Side-chain substitutions in a minibinder against glutathione peroxidase

The target was glutathione peroxidase: MSIYEYTVTKANHESYSLAEYKNQVVLIVNTASECGFTKQFDGLEKLYQEYKGQGFTVLGFPCNQFGGQEPGSGAEAEQNCRLNYGVTFPIHEKIEVNGDNAHPLFKYIKEETKGIMGSKIKWNFTKFLVDRQGNVVARFAPTTTPEQLKKHIEKYL

The starting binder had 67 residues: SPEYAAYVLDFTDSMIDTALKQAKSERQRRLFREMKELIAEARKDPEVDPVALFDAFADIVNKVLNQ

Computed backbone of the complex, before any changes:
Amino acid sequence: MSIYEYTVTKANHESYSLAEYKNQVVLIVNTASECGFTKQFDGLEKLYQEYKGQGFTVLGFPCNQFGGQEPGSGAEAEQNCRLNYGVTFPIHEKIEVNGDNAHPLFKYIKEETKGIMGSKIKWNFTKFLVDRQGNVVARFAPTTTPEQLKKHIEKYL
Amino acid sequence: SPEYAAYVLDFTDSMIDTALKQAKSERQRRLFREMKELIAEARKDPEVDPVALFDAFADIVNKVLNQ
Repeated sequence: MSIYEYTVTKANHESYSLAEYKNQVVLIVNTASECGFTKQFDGLEKLYQEYKGQGFTVLGFPCNQFGGQEPGSGAEAEQNCRLNYGVTFPIHEKIEVNGDNAHPLFKYIKEETKGIMGSKIKWNFTKFLVDRQGNVVARFAPTTTPEQLKKHIEKYL
Repeated sequence: SPEYAAYVLDFTDSMIDTALKQAKSERQRRLFREMKELIAEARKDPEVDPVALFDAFADIVNKVLNQ
């Protein structure tokens, strides 16, 4: 099983298979676009710009389950991220990440990184690292900075 | 490091600001304001583990807001 078995929907409503990211390192992140999270978006964009030329991408998935403040659709979240933070990595349609209606991709990556204490995502900006073969190799808490992810990303480049 | 501790406490403070926007009762708002005061005190206390504080506050916020 790998992430390549899953289909996701961009903010513009186009669906695609994650198999398009074969042979790339991927960072999957549940995001918000509120002003209080500027440092996370800025750091993720810096990672993307630094490593995209080496086969790396960031996939942002807006989610309302933590604070419920995402305005409107994923397209509005993408526009806010691009206007406010200069985010250039892909932003997707708004999804759920916990509960019965969680997106199948998130059910999968949570299960692959489940610890003894369970798999539930606790807040915005939980990160999941995926190798070039689509295997989920690590999960990072919201408190892990994008800068701290560099050594982990480099391990799989 | 002091820089990382400040980062985590800033992120935790932003989480409580988000929670305040979702609060539906004055009791919930009082709780979240008290949590903001605890963050301010944590900034002054080098013995506080900022990651542990974030984890505890995330659990409280999620439970209080049923999310």

All structures and binding outcomes here were computed, and none was measured.

Trial 1 made F54K in the binder's third helix, where Phe54 rested against target Trp123, Pro142 and Thr143. The variant was predicted to bind far less tightly than the starting design. It could not be placed reliably on the target, probably because a charged, flexible lysine suited this largely nonpolar patch poorly.

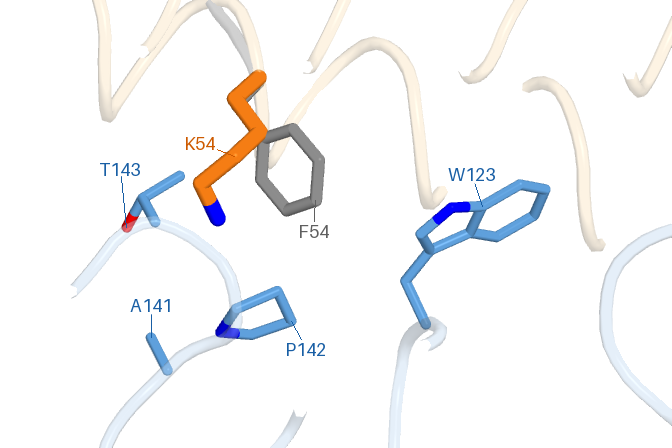
F54K overlaid on the earlier design's pose near Trp123, Pro142 and Thr143, with the old side chain gray, the new one orange and target residues blue. Dashes in these pictures mark polar contacts in a single prediction; the text counts only contacts that most of the models share.

Trial 2 combined V8F/Q22E in the first helix. Val8 touched target Thr143, while Gln22 lay against target Gly67 and Gly68, hydrogen-bonding to the Gly67 backbone. The computed result was a large loss in affinity. No dependable binding mode emerged; crowding by phenylalanine or the new negative charge could have been responsible.

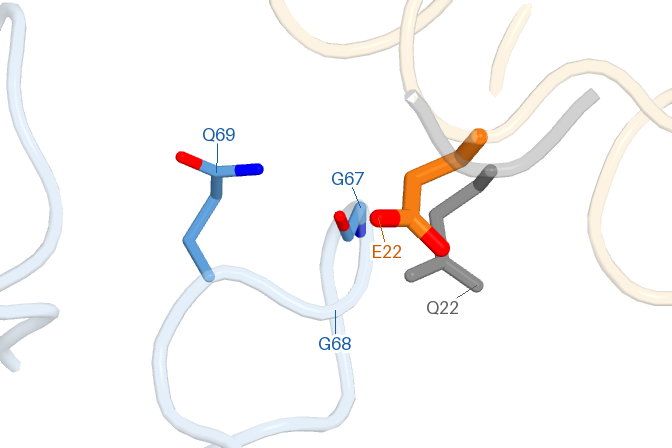
Q22E beside target Gly67, Gly68 and Gln69.

Trial 3 tested Y7F/F11M. Tyr7 hydrogen-bonded to target Gln40 and touched Thr145, and Phe11 nestled among target Phe37, Gln40, Trp123, Phe125 and Pro142. The current lead, still the starting design, was expected to remain much the better binder. The variant's placement was uncertain. Losing a hydroxyl and a central aromatic ring together left the blame unassigned.

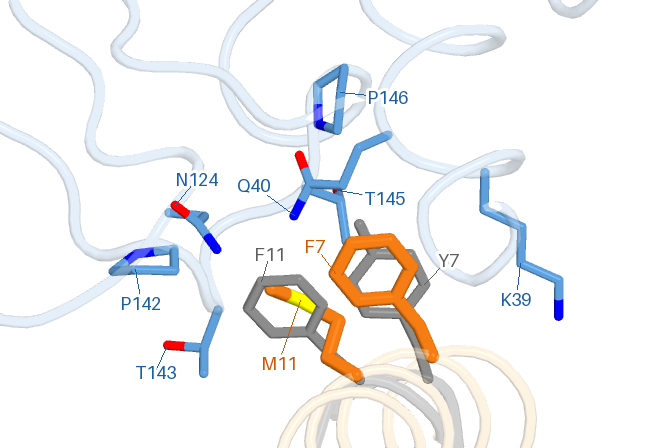
Y7F/F11M with target Lys39, Gln40, Pro142 and Thr145.

Trial 4 tried Y7F/N62M, altering the hydrogen-bond partners of target Gln40 and, in the third helix, of the target Lys122 backbone. Modelled binding was far weaker than the current lead's. Again no trustworthy pose appeared, perhaps because neither new side chain could donate a hydrogen bond.

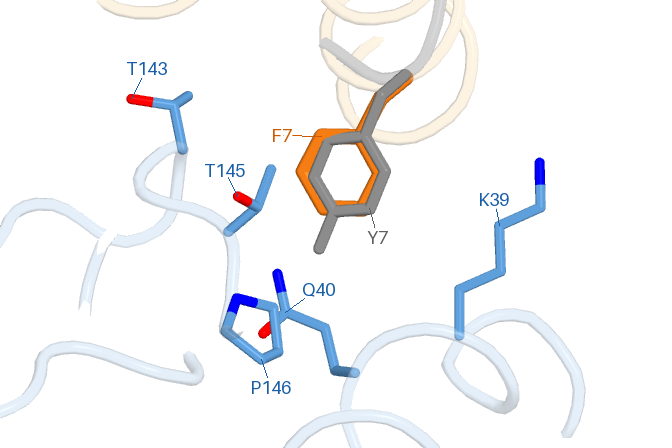
Y7F near target Lys39, Gln40 and Thr145.

Trial 5 introduced D10P/Q22N. Asp10 formed a salt bridge with target Lys39, and Gln22 bonded to the target Gly67 backbone. This binder was predicted to hold the target less tightly. Asn22 kept the backbone bond, but Pro10 made no lasting contact. The missing salt bridge, proline's strain on the helix or asparagine's shorter reach may have contributed.

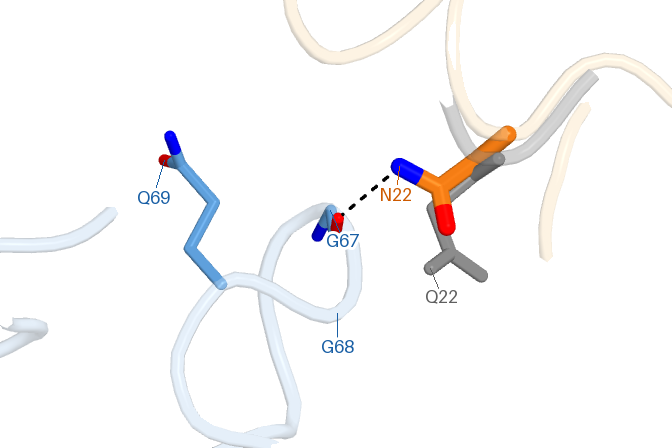
Q22N beside target Gly67, Gly68 and Gln69.

Trial 6 made S14N, replacing a first-helix serine that hydrogen-bonded to the backbone of target Gly36. The prediction was a gain in affinity, and the variant became the current lead. Asn14 only grazed target Gly36 and Phe37. Binder Thr18 gained contact with target Gln69 and lost a hydrogen bond to Glu34, while binder Phe11 lost touch with target Phe37 and Phe125. These shifts did not readily explain the gain.

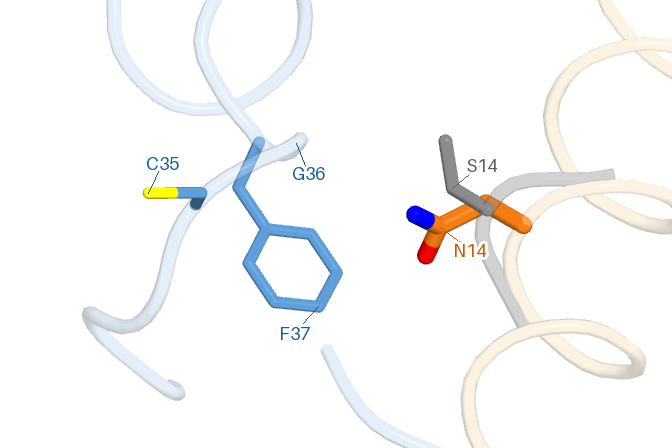
S14N near target Cys35, Gly36 and Phe37.

Trial 7 tested Q22K, where the current lead's glutamine simply leaned on target Gly67. The variant was expected to outperform the lead by a wide margin, and Q22K was carried forward with S14N. Lys22 kept the same contact, while binder Tyr7, Asp10 and Phe11 all came to rest on target Phe37. The helix may have seated better, and a preference for positive charge here would also fit the earlier glutamate and asparagine variants.

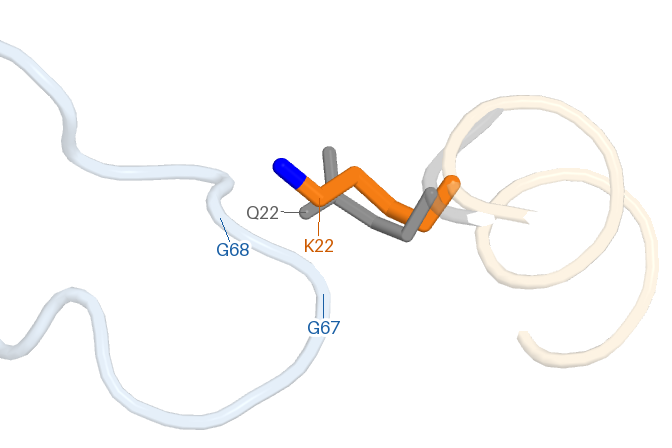
Q22K beside target Gly67 and Gly68.

Trial 8 paired Y4E/K63Y. Tyr4, early in the first helix, hydrogen-bonded to the target Thr143 backbone and touched Thr143, Thr145 and Gln148; Lys63 had no stable partner on the target. The variant showed weaker computed binding. Glu4 reached only target Gln148, Tyr63 found no partner, and binder Phe54 slipped off target Trp123. Either substitution might have disturbed the fit.

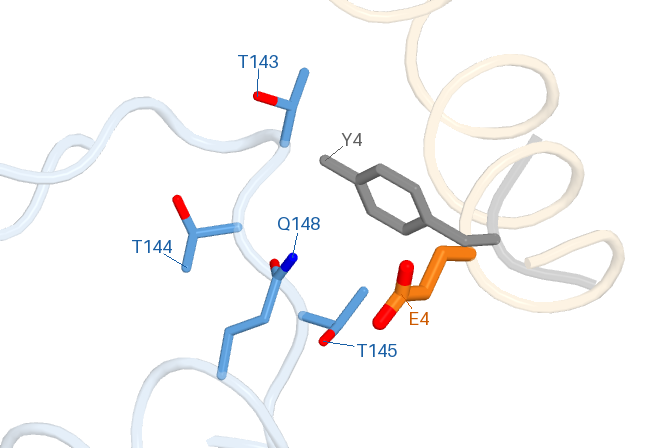
Y4E near target Thr143, Thr145 and Gln148.

Trial 9 made Y7F alone. Tyr7 now lay against target Phe37, Lys39 and Thr145 and hydrogen-bonded to Gln40. The binder was predicted to grip much less tightly. Phe7 touched target Lys39, Thr143 and Thr145 but neither Phe37 nor Gln40, and binder Asp10 also left Phe37. The hydroxyl apparently helped position the ring, and its removal may have contributed in trials 3 and 4.

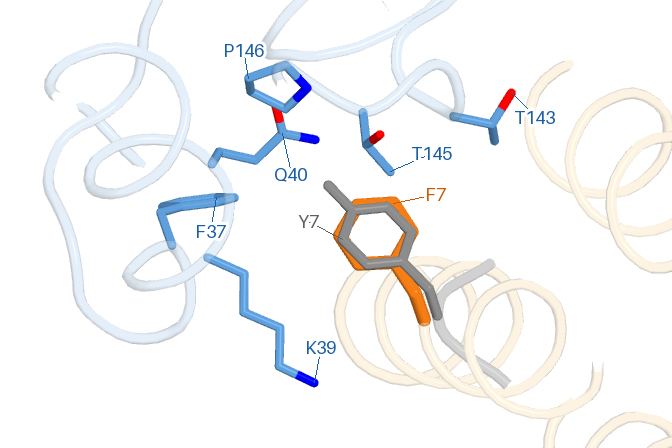
Y7F among target Phe37, Lys39, Gln40, Thr143 and Thr145.

Trial 10 tried K21R at a first-helix lysine with no persistent target contact. The modelled affinity showed no real difference, so Lys21 stayed. Arg21 merely brushed target Gln69, suggesting that exchanging positive side chains at the rim mattered little.

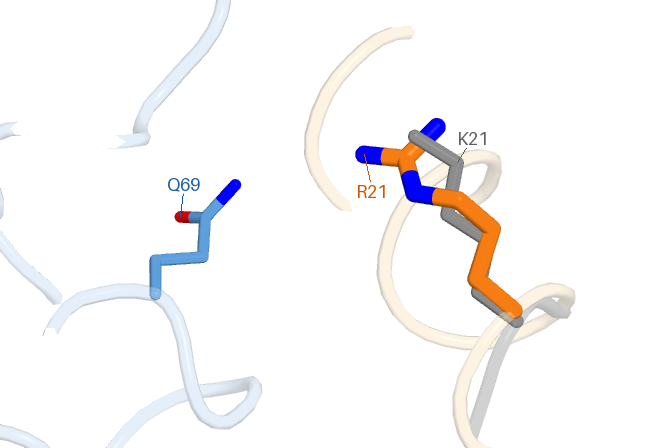
K21R near target Gln69.

Trial 11 tested Y4F, removing the hydroxyl that bonded to the target Thr143 backbone. The current lead was predicted to be by far the better binder. Phe4 kept target Thr145 and Gln148 but lost Thr143, and binder Tyr7 parted from target Phe37 and Gln40. Glu4 in trial 8 had also lacked the backbone bond at less cost, so the wider shift, or a wholly nonpolar ring among polar neighbours, may have mattered more.

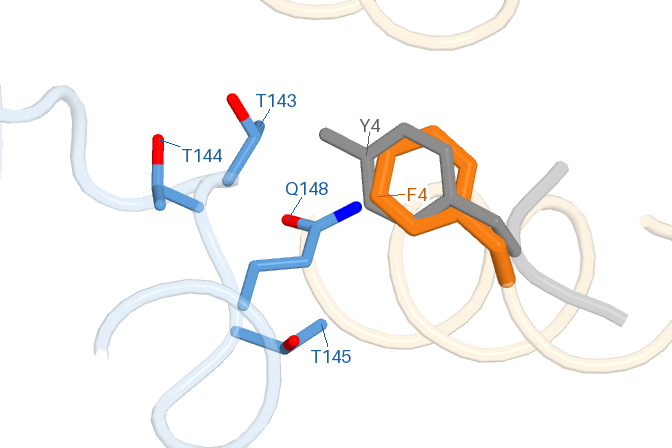
Y4F near target Thr143, Thr145 and Gln148.

Trial 12 introduced T18R in the first helix, where threonine touched target Gly67 and hydrogen-bonded to Gln69. Expected binding was much weaker. Arg18 retained contact with Gln69 but no hydrogen bond, and binder Tyr7, Asp10 and Phe11 all left target Phe37. The long side chain probably displaced the helix, which a new salt bridge from binder Asp55 to target Lys122 did not offset.

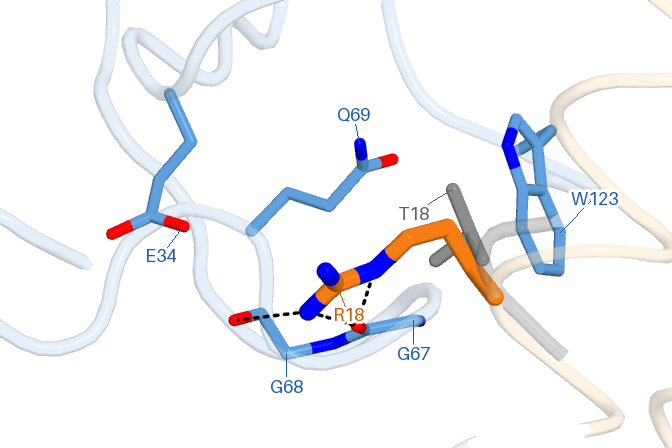
T18R with target Glu34, Gly67, Gln69 and Trp123.

Trial 13 combined A58P/N62G. Ala58 lightly touched target Lys122, and Asn62 bonded to that residue's backbone. The variant was predicted to bind far less tightly. Its position on the target was unresolved. Proline and glycine both tend to destabilize helices, so the third helix may have suffered besides losing the hydrogen bond.

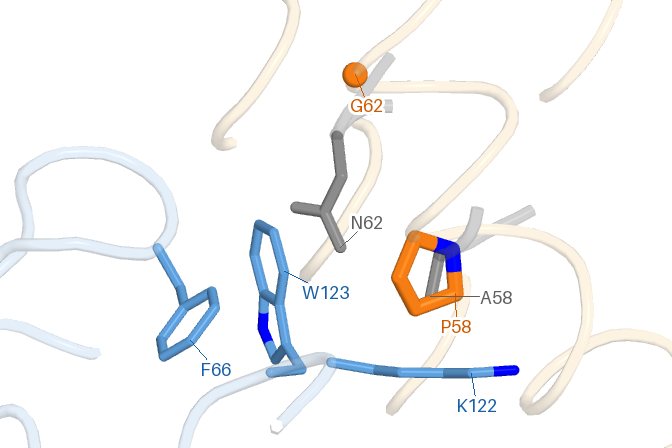
A58P/N62G overlaid on the earlier design's pose near target Phe66, Lys122 and Trp123.

Trial 14 made Y7L, replacing the tyrosine that spanned target Phe37, Lys39, Gln40 and Thr145. The calculation pointed to a large drop in affinity. Leu7 held only target Lys39, and binder Asp10 again left target Phe37. Together with Y7F, this suggested that the site needed tyrosine's full reach and polar tip.

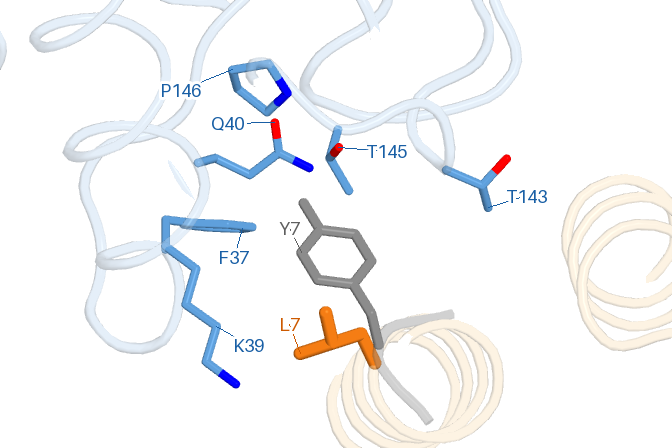
Y7L among target Phe37, Lys39, Gln40 and Thr145.

Trial 15 tested Y4E/V8A, changing two residues that both touched target Thr143, with Tyr4 also bonding to its backbone. The pair was predicted to outperform the current lead and was carried forward. Glu4 lay against target Thr145 and Gln148, and Ala8 kept Thr143. Binder Tyr7 spread onto target Thr143, Thr144 and Pro146 while giving up its Gln40 hydrogen bond, so neither tyrosine's bond appeared indispensable. Smaller neighbours may have let Tyr7 settle closer. Given trial 8, the effect of Y4E could have depended on its companion, and neither substitution could be credited alone.

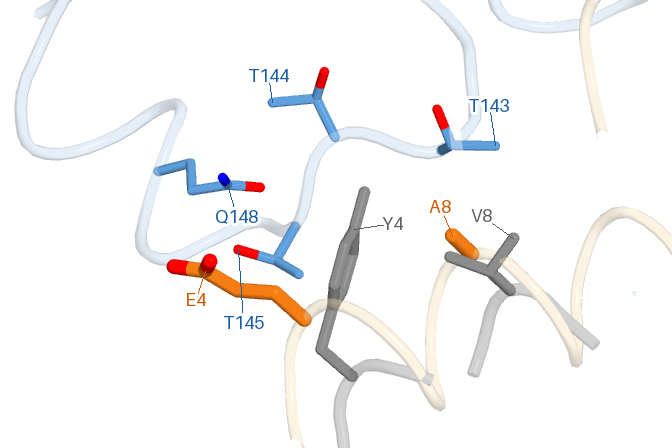
Y4E/V8A near target Thr143, Thr144, Thr145 and Gln148.

Trial 16 tried M15I at a first-helix methionine resting on target Trp123. Computed binding was on par with the current lead's, and Met15 was retained. Ile15 preserved the contact and binder Asn62 also reached the tryptophan, so either nonpolar side chain seemed adequate.

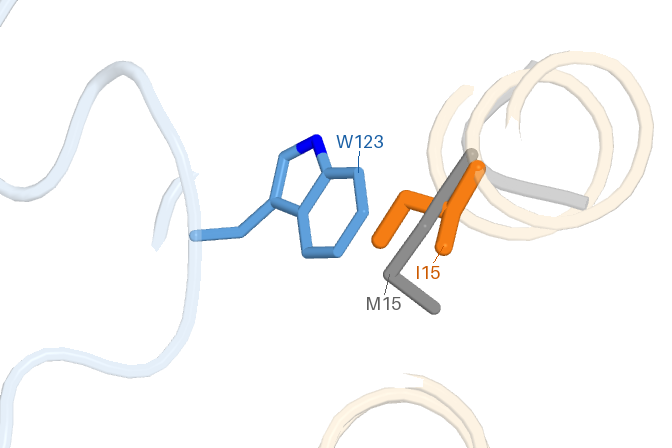
M15I against target Trp123.

The best design overall came from trial 15 and carried Y4E/V8A/S14N/Q22K. It had a confidently modelled interface and was predicted to bind far better than the starting design: SPEEAAYALDFTDNMIDTALKKAKSERQRRLFREMKELIAEARKDPEVDPVALFDAFADIVNKVLNQ

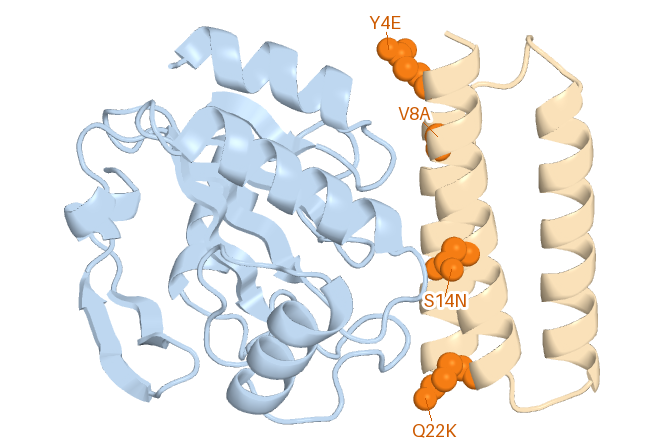
The final complex, with the target pale blue, the binder pale orange and the side chains of Y4E/V8A/S14N/Q22K as orange spheres.

The predictions favored a nonpolar core around target Trp123 and Pro142, supplied by binder Phe11 and Phe54, with Val61 and either methionine or isoleucine at 15 also covering the tryptophan. They favored tyrosine at binder position 7, stretching from target Phe37 to the Thr143–Pro146 segment, with Glu4 and a small Ala8 as a pair beside it. Along the rest of that helix they preferred Asn14 by target Phe37, a compact, polar Thr18 at target Gln69, and Lys22 at target Gly67. In the third helix, the best design met target Lys122 with salt bridges from Asp55 and Asp59 and a backbone hydrogen bond from Asn62.

The predictions disfavored lysine at binder position 54, arginine at 18, phenylalanine at 4, and phenylalanine or leucine at 7. Proline or glycine within the helices also fared poorly, though only paired substitutions tested them. Several of the largest predicted losses coincided with the first helix drawing away from target Phe37, which made that contact worth preserving.